The target surface in question is a patch of β-strands carrying aromatic and aliphatic side chains, bordered by loops rich in proline and acidic residues and by a short helical stretch. It belongs to an amine oxidase from Actinomycetes, possibly a single domain of that protein.

The target sequence is: MDVVVEWVDVRDGLPGDGMPVAGATSGTYPPEDGTGPGEDFWIVLPMRFARHYVSEDGTEHRDCFVDSDGVVRLPYGRPSDEQVTHWAALPSLPGMGVRLVLGEDARKAWGKATSRE

The starting design, a 92-residue minibinder, is: NRRRYWRERVERLKREIAVLAKEVQERVDSIEDIQEVIDAYVEVQIIWLQFKEAVENDPDVDEEEAERIFRRLRRAKRFLLSRFLALLWRMQ

Co-folded model of the target and the binder:
């Protein structure tokens, strides 16, 4: 019954193109009241790895992690406000796949989900 | 009087977002049902879209304040996504 999670340091290897992963993500939250240095975080988030990705502003990215909001994060060691330090394969339910839905497709998917009971 | 409509809508959504974001931050670690996490995420995403529409249609919006509110909603979504992974791993 033990769940073994094999974390991979991004400097040792990157996921395959299009692979959904759990990304260990580090960064700093800005302070809510605009004062002080903010709050450091290290949190595990689902995301998808992409060898090539064009963000909504038209910027091209290579070898990046993309979350459900389309936010691009680079592997640790490259310039990014938030960086992915480690990744692991996402868990799946038996007989089900995990799909990260992005952008305009996310809006359509949310419409269908909110109309269901 | 369409300009007044959108300004009032921005102000209403700001209050609703404050309540929702606080509830997520306080409750997320205690949610044990993965469907409840999914439902909360959808609720946050719907209000995000409503606020985005209202901000885009309000020429008098305080852009710095709006960006802070978007960041607060994004933080709430990240808490919910992290909880989603934790619960999904427990279901393995």
């Amino acid at each position: 019954m033990d769940v073994v999670v094999e974390w991979v340091d991004v400097r040792d290897g990157l996921p395959g193109d299009g692979m959904p992963v759990a990304g260990a993500t580090s960064g700093t939250y800005p302070p809510e009241d605009g004062t002080g240095p903010g709050e450091d975080f290290w949190i595990v988030l689902p995301m998808r790895f992409a060898r090539h990705y064009v963000s909504e502003d038209g910027t091209e990215h290579r070898d990046c992690f993309v979350d459900s909001d389309g936010v691009v994060r680079l592997p640790y060691g490259r310039p990014s406000d938030e960086q992915v330090t480690h990744w692991a394969a996402l868990p799946s339910l038996p007989g089900m796949g995990v799909r990260l839905v992005l952008g305009e497709d996310a809006r359509k998917a949310w419409g269908k989900a909110t109309s269901r009971e | 009087n369409r300009r007044r409509y959108w300004r009032e809508r921005v102000e209403r959504l700001k209050r609703e977002i404050a309540v929702l974001a606080k509830e997520v931050q306080e409750r997320v670690d205690s949610i044990e049902d993965i469907q409840e996490v999914i439902d909360a995420y959808v609720e946050v995403q719907i209000i995000w879209l409503q606020f985005k529409e209202a901000v885009e249609n309000d020429p008098d919006v305080d852009e710095e304040e709006a960006e802070r509110i978007f960041r607060r909603l994004r933080r709430a979504k990240r808490f919910l996504l992290s909880r989603f992974l934790a619960l999904l791993w427990r279901m393995q």

All the structures and outcomes here are a model's predictions, and none has been checked by experiment. Each variant changes the parent, meaning the best binder so far.

The first variant combines Y41V and V42W in the binder's second helix with L85Y in its third. The starting design has no reliable placement on the target, so the old residues have no known partners. Do these changes strengthen or weaken the predicted complex? They weaken it, and are dropped. The variant cannot be placed reliably either, leaving no contacts to explain why.

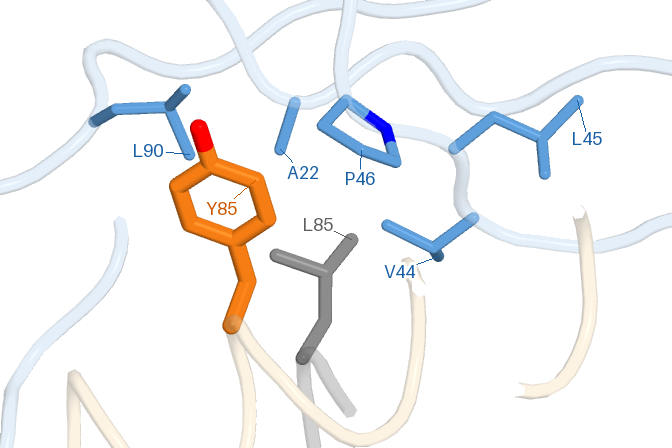
L85Y is shown near target Val44, Leu45 and Pro46, with the old side chain gray, the new one orange and target residues blue. The close-ups each come from a single predicted structure, whose polar contacts are dashed; the description keeps to bonds found in a majority of the models.

Next come R75L, L85M and M91L, all in the third helix of the same unplaced parent. Do they help or hurt? They hurt, by prediction. A positive charge is gone and two nonpolar side chains are reshaped, but no clear binding mode emerges.

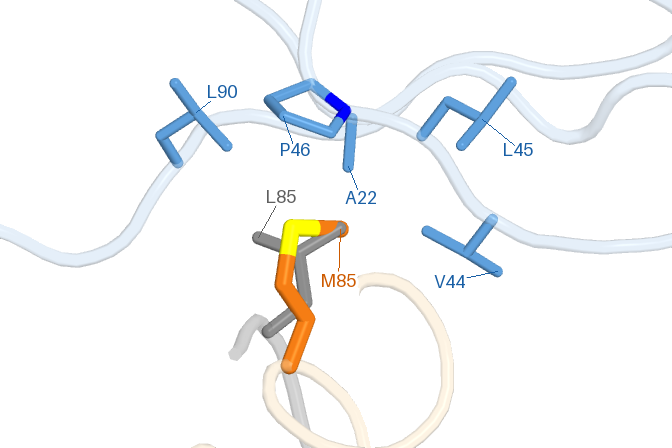
L85M is shown near target Val44, Leu45 and Pro46.

S82W replaces a small third-helix serine, whose partners are unknown, with the largest side chain. Is this variant predicted to bind more tightly than the parent? No, less tightly. Its placement remains uncertain, and so does the reason.

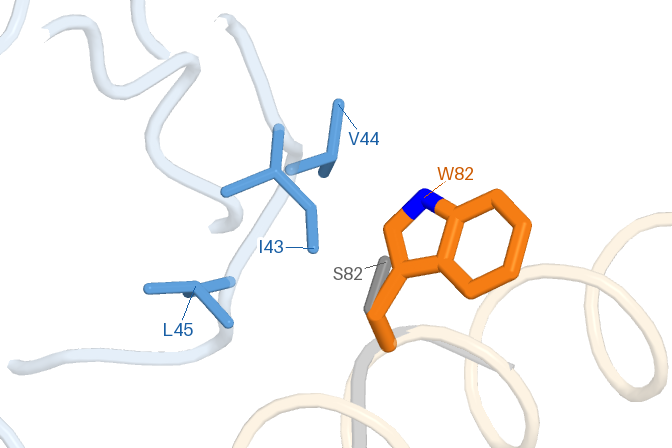
S82W is shown near target Ile43, Val44 and Leu45, with the parent overlaid on the variant.

Would you expect R71Q and L88H in the third helix, plus Q92M at the binder's tail, to make a better or a worse binder, again with no contacts to go on? A worse one, in the model. It still finds no definite seat, and the starting design remains the parent.

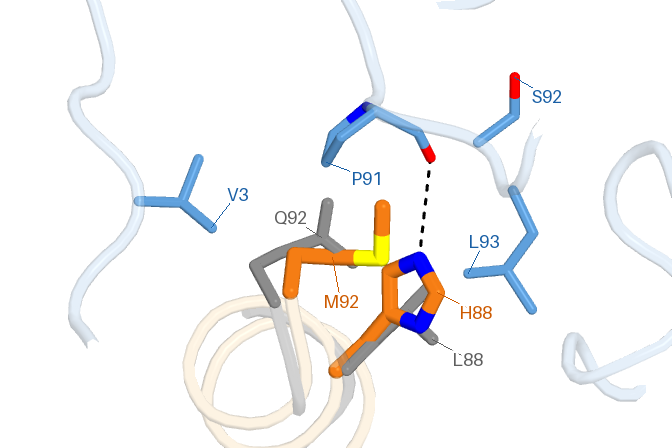
Q92M and L88H are shown near target Val3, Pro91, Ser92 and Leu93.

R78Y trades a flexible, charged third-helix arginine, with no assigned partners, for an aromatic ring. Would that be expected to raise or lower binding? Raise it, most likely, and by a lot. The binder now has a well-defined position, with its Tyr78 resting against target Phe41, Leu45 and Glu82 and hydrogen bonding to target Arg73 and Glu82. Tyrosine probably suits this spot because its ring covers nonpolar surface while its hydroxyl satisfies the polar rim. This variant becomes the parent.

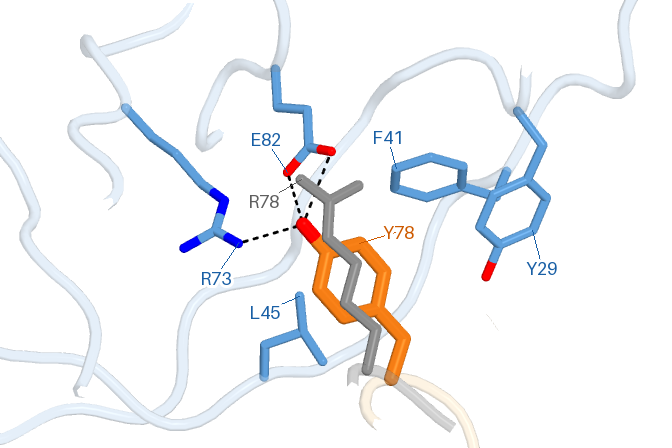
R78Y is shown among target Tyr29, Phe41, Leu45, Arg73 and Glu82.

In the binder's third helix, Arg71 now leans on target Pro30, while Phe84 has no lasting partner. Do R71N and F84H strengthen or weaken the modelled complex? They strengthen it, and both carry forward. Asn71 keeps the proline contact, His84 stays clear of the target, and binder Arg72 gains a contact with target Glu32. The shorter residue at 71 may let that target loop settle closer, but neither change is tested alone.

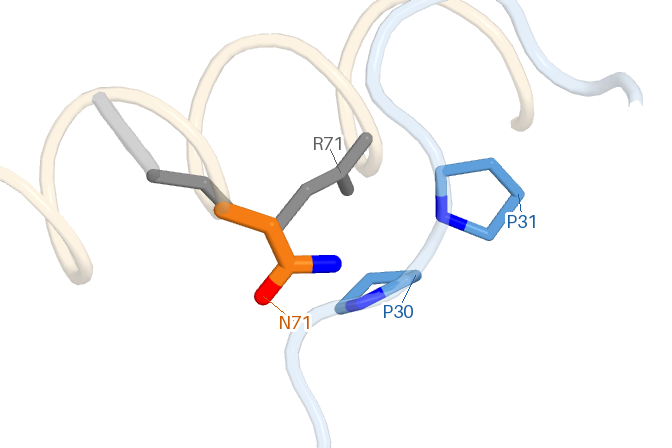
R71N is shown beside target Pro30 and Pro31.

Binder Phe79, also in the third helix, makes no persistent contact with the target. Does F79K help or hurt? It is predicted to help, and is kept. Lys79 does not engage the target either, so contacts cannot explain the gain. Lysine may simply suit this part of the helix better.

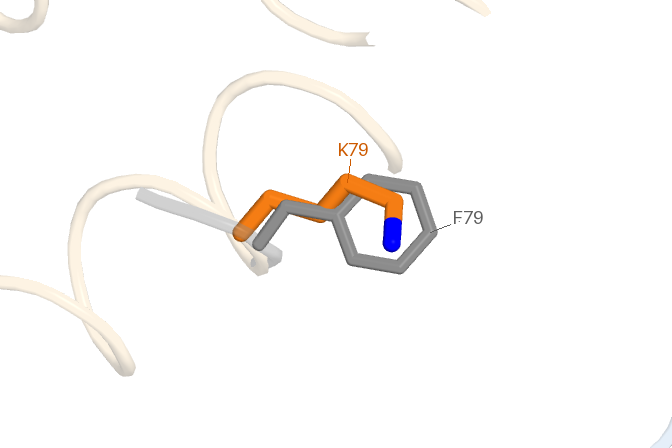
F79K is shown with no target residue near enough to draw.

Binder Arg75 lies against target Tyr29 and forms a salt bridge with target Glu39, while binder Ser82 hydrogen bonds to the backbone of target Val44. Is a variant with R75E and S82W predicted to bind more tightly? No, far less tightly, and it loses its defined position. Glutamate probably repels Glu39, and tryptophan may crowd the strand where serine fitted. Either could be responsible.

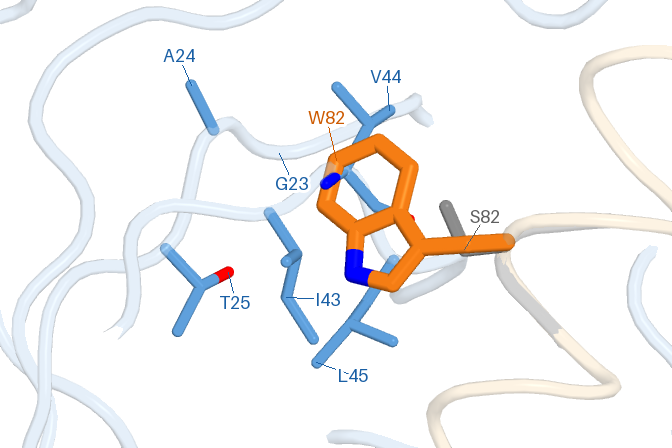
S82W is shown near target Ile43, Val44 and Leu45, with the variant overlaid on the parent.

Binder Asn71 touches target Pro30. Binder Tyr78 now nestles among target Tyr29, Phe41, Ile43, Leu45 and Glu82, with its hydrogen bonds intact. Do N71H and Y78I make a better or a worse binder? A much worse one, by prediction, with no dependable placement. Isoleucine has neither ring nor hydroxyl, a plausible cause, though the histidine may contribute.

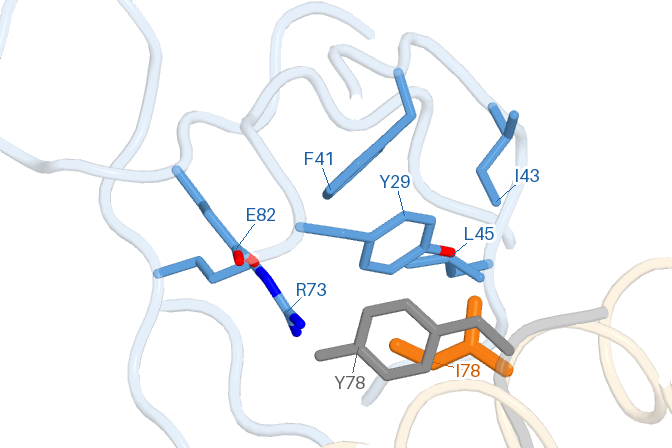
Y78I is shown among target Tyr29, Phe41, Ile43, Leu45, Arg73 and Glu82.

Late in the third helix, binder Trp89 spreads across target Val5, Trp7, Ala22, Val44 and Pro91. Would W89V, together with R75I at the salt bridge to target Glu39, be expected to raise or lower binding? Lower it sharply. The model can no longer settle on a complex. Valine is probably too small for that broad nonpolar patch, and isoleucine cannot pair with a charge, but the two effects are not separated.

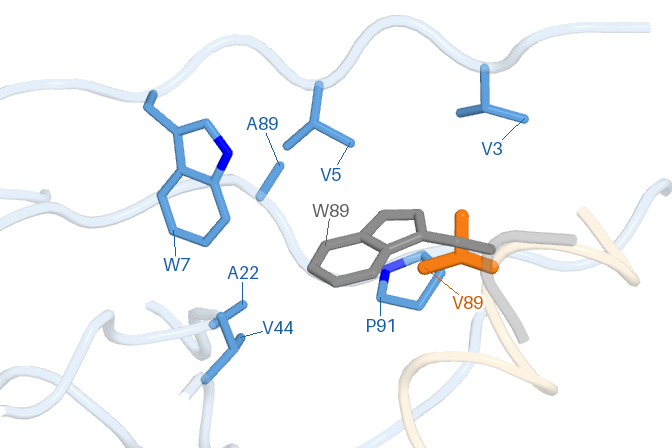
W89V is shown near target Val5, Trp7, Ala22, Val44 and Pro91, with the variant overlaid on the parent.

V42H and L49F alter second-helix residues with no steady hold on the target, while R75K alters the partner of target Tyr29 and Glu39. Do they strengthen or weaken the predicted complex? They strengthen it, and all three enter the parent. His42 reaches target Ala106, Phe49 meets target Trp110, and Lys75 preserves the arginine's contacts. Binder Leu88 also picks up target Val101. A wider footprint on the target's helical edge may explain the gain, although no single change can claim it.

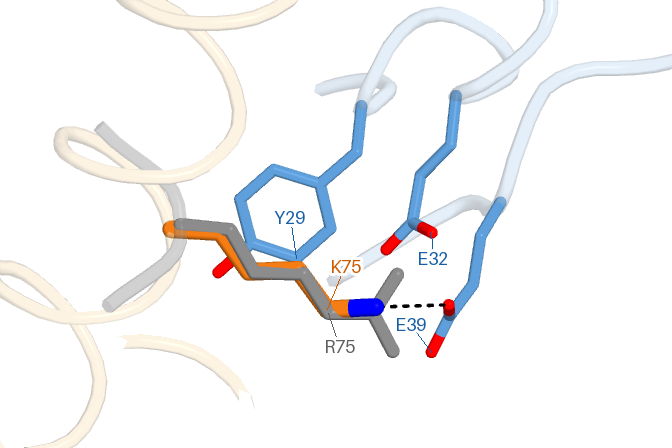
R75K is shown near target Tyr29, Glu32 and Glu39.

F49D replaces the ring lying on target Trp110, and Y78Q replaces the one lying on the target's strands. Does the pair help or hurt? It hurts badly in the prediction. Asp49 holds nothing, while Gln78 touches target Leu45 and hydrogen bonds to target Tyr29. The binder shifts, losing target Leu100, Ala106 and Asp33, and like charges approach: binder Glu16 nears target Asp69, and binder Arg74 nears target Arg73. Removing both rings probably costs the packing that kept it aligned.

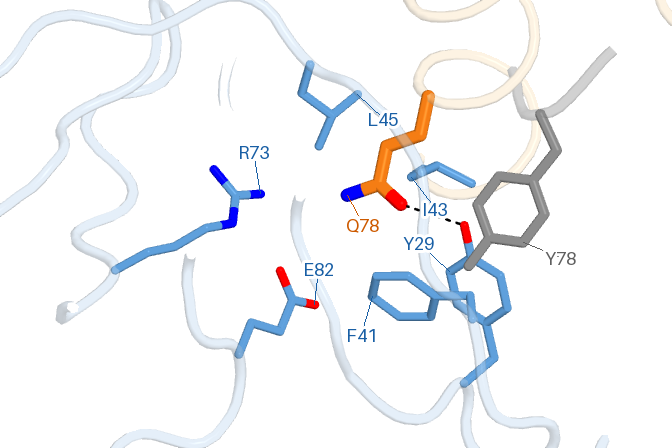
Y78Q is shown among target Tyr29, Phe41, Leu45 and Arg73, with the parent overlaid on the variant.

Binder Lys75 pairs with target Glu39, binder Leu81 covers target Leu45 and Pro46, and binder Gln92 touches target Pro91 and hydrogen bonds to the backbone of target Ser92. With K75R, L81I and Q92M, is binding predicted to be tighter? No, far looser, with no clear placement. Arginine served at 75 in earlier parents, so suspicion falls on isoleucine's different branching or the loss of glutamine's polar amide.

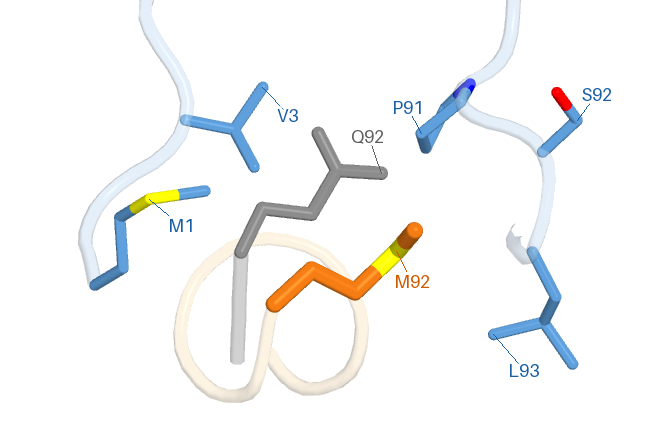
Q92M is shown near target Val3, Pro91, Ser92 and Leu93.

I46V shortens a second-helix residue touching target Trp110, K75D alters the partner of target Glu39, and Q92W enlarges the residue beside target Pro91 and Ser92. Is the result a better or a worse binder? A far worse one, as computed, and its position becomes uncertain. Aspartate facing glutamate is a likely liability, although the other changes could matter too.

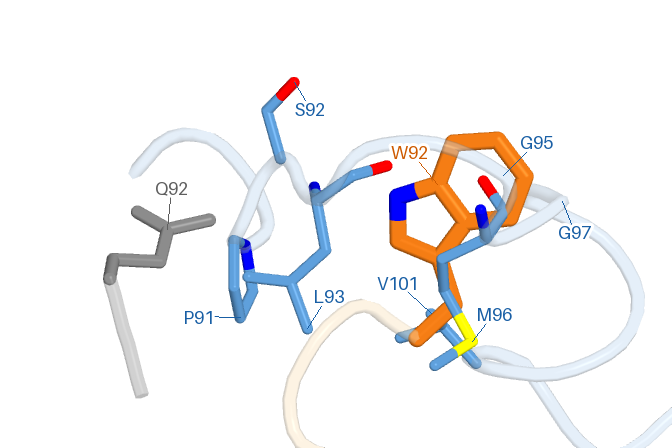
Q92W is shown near target Pro91, Ser92, Leu93 and Met96, with the variant overlaid on the parent.

Binder Asn71 still rests on target Pro30. Would N71K alone be expected to raise or lower binding? Lower it greatly, leaving no trustworthy arrangement of the complex. The contacts do not explain this well: arginine, also long and positive, occupied this position in an earlier parent that was placed clearly.

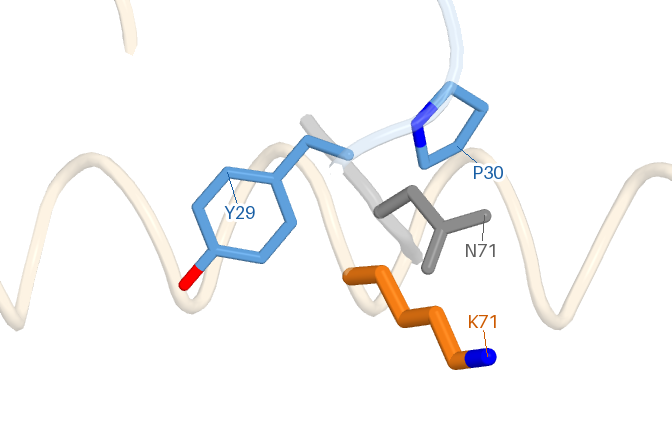
N71K is shown beside target Tyr29 and Pro30.

Y78H puts a smaller ring where tyrosine covers the target's strands and hydrogen bonds to target Arg73 and Glu82. Does it strengthen or weaken the modelled complex? It weakens it. His78 touches target Tyr29, Ile43 and Leu45 and hydrogen bonds to Tyr29, but misses target Phe41, Arg73 and Glu82. The binder moves, giving up second-helix contacts with target Leu100, Ala106 and Trp110. Histidine probably lacks the reach to bridge the site as tyrosine does.

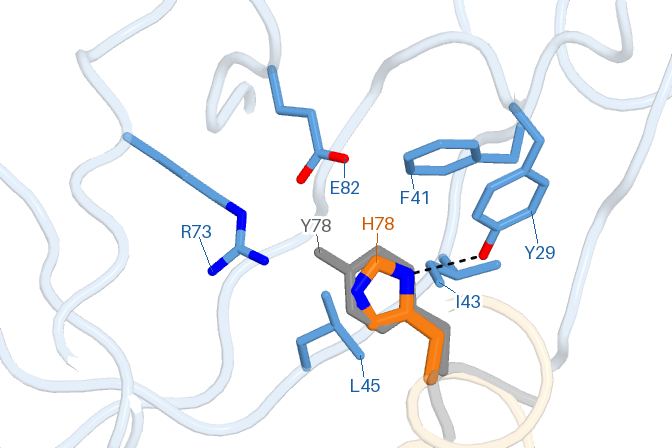
Y78H is shown among target Tyr29, Phe41, Ile43, Leu45, Arg73 and Glu82.

Binder Ile46 and Phe49 both press against target Trp110. Do I46Y and F49Y help or hurt? Neither: the prediction is about the same, and the parent stays. Tyr46 has no stable partner, Tyr49 only grazes target Asp69, and binder Ile38 leaves target Leu100. This suggests that these outlying contacts are dispensable.

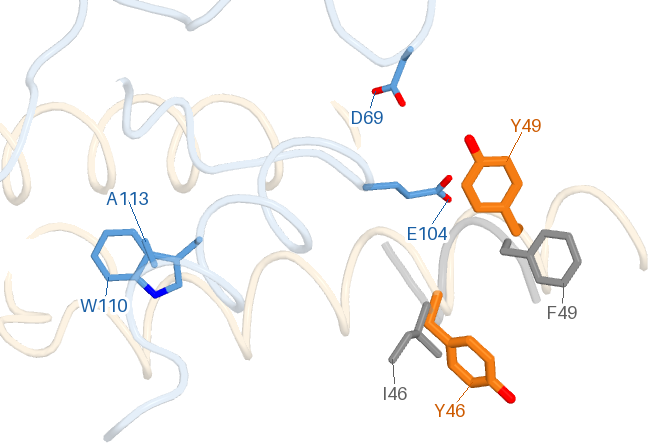
F49Y and I46Y are shown near target Asp69, Glu104, Trp110 and Ala113.

I46V and F49L instead shrink those same two neighbors of target Trp110. Is this variant predicted to bind more tightly than the parent? No, much less tightly. Neither new residue holds the target, and the binder shifts: its Ile38 leaves target Leu100, its His42 leaves target Ala106, and its Ser82 loses the bond to target Val44. Since the tyrosines also gave up Trp110 at no evident cost, the wider displacement is the likelier explanation.

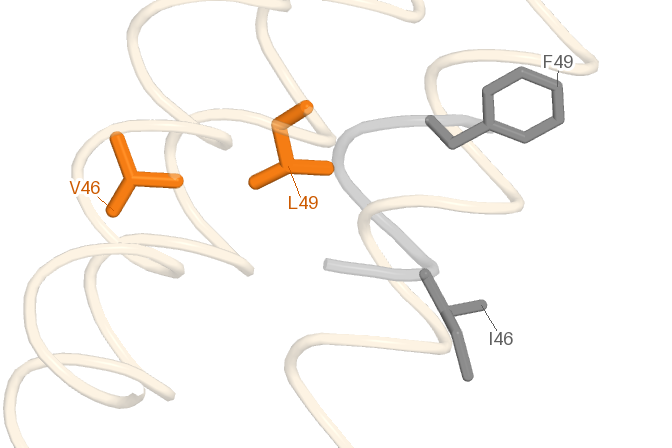
I46V and F49L are shown with the parent overlaid on the variant and no target residue near enough to draw.

The best design overall therefore carries V42H, L49F, R71N, R75K, R78Y, F79K and F84H. It is predicted to be far better than the start, with a confidently modelled interface.

Its sequence is: NRRRYWRERVERLKREIAVLAKEVQERVDSIEDIQEVIDAYHEVQIIWFQFKEAVENDPDVDEEEAERIFNRLRKAKYKLLSRHLALLWRMQ

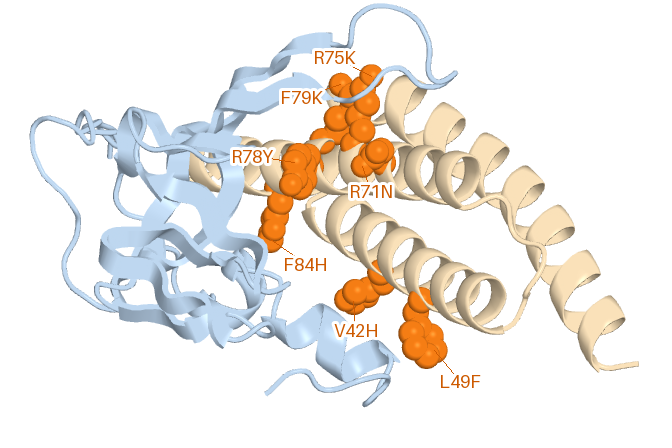
The final complex is shown with the target pale blue, the binder pale orange and side chains that differ from the start as orange spheres.

Against this target, the predictions favor a helix laid across the strands and anchored by tyrosine at binder position 78, whose ring meets nonpolar surface and whose hydroxyl can reach target Arg73 and Glu82. Further along, binder Leu81, Leu85, Leu88 and a large Trp89 cover the nonpolar surface around target Val44, Pro46 and Pro91. A small Ser82 and a polar Gln92 on the binder supply hydrogen bonds to the target's backbone. The acidic rim favors positive partners: lysine or arginine at binder position 75 for target Glu39, with binder Arg72, Arg74 and Lys77 facing target Glu32, Glu82 and Asp69, respectively. Single changes also favor asparagine over lysine at binder position 71, and lysine over phenylalanine at 79.

The predictions disfavor replacing binder Tyr78, even with histidine, and shrinking positions 46 and 49 together, although tyrosines are tolerated there. They also disfavor tryptophan at 82. On the less certain evidence of combined changes, they argue against an acidic or nonpolar residue at 75, a small one at 89 and a nonpolar one at 92.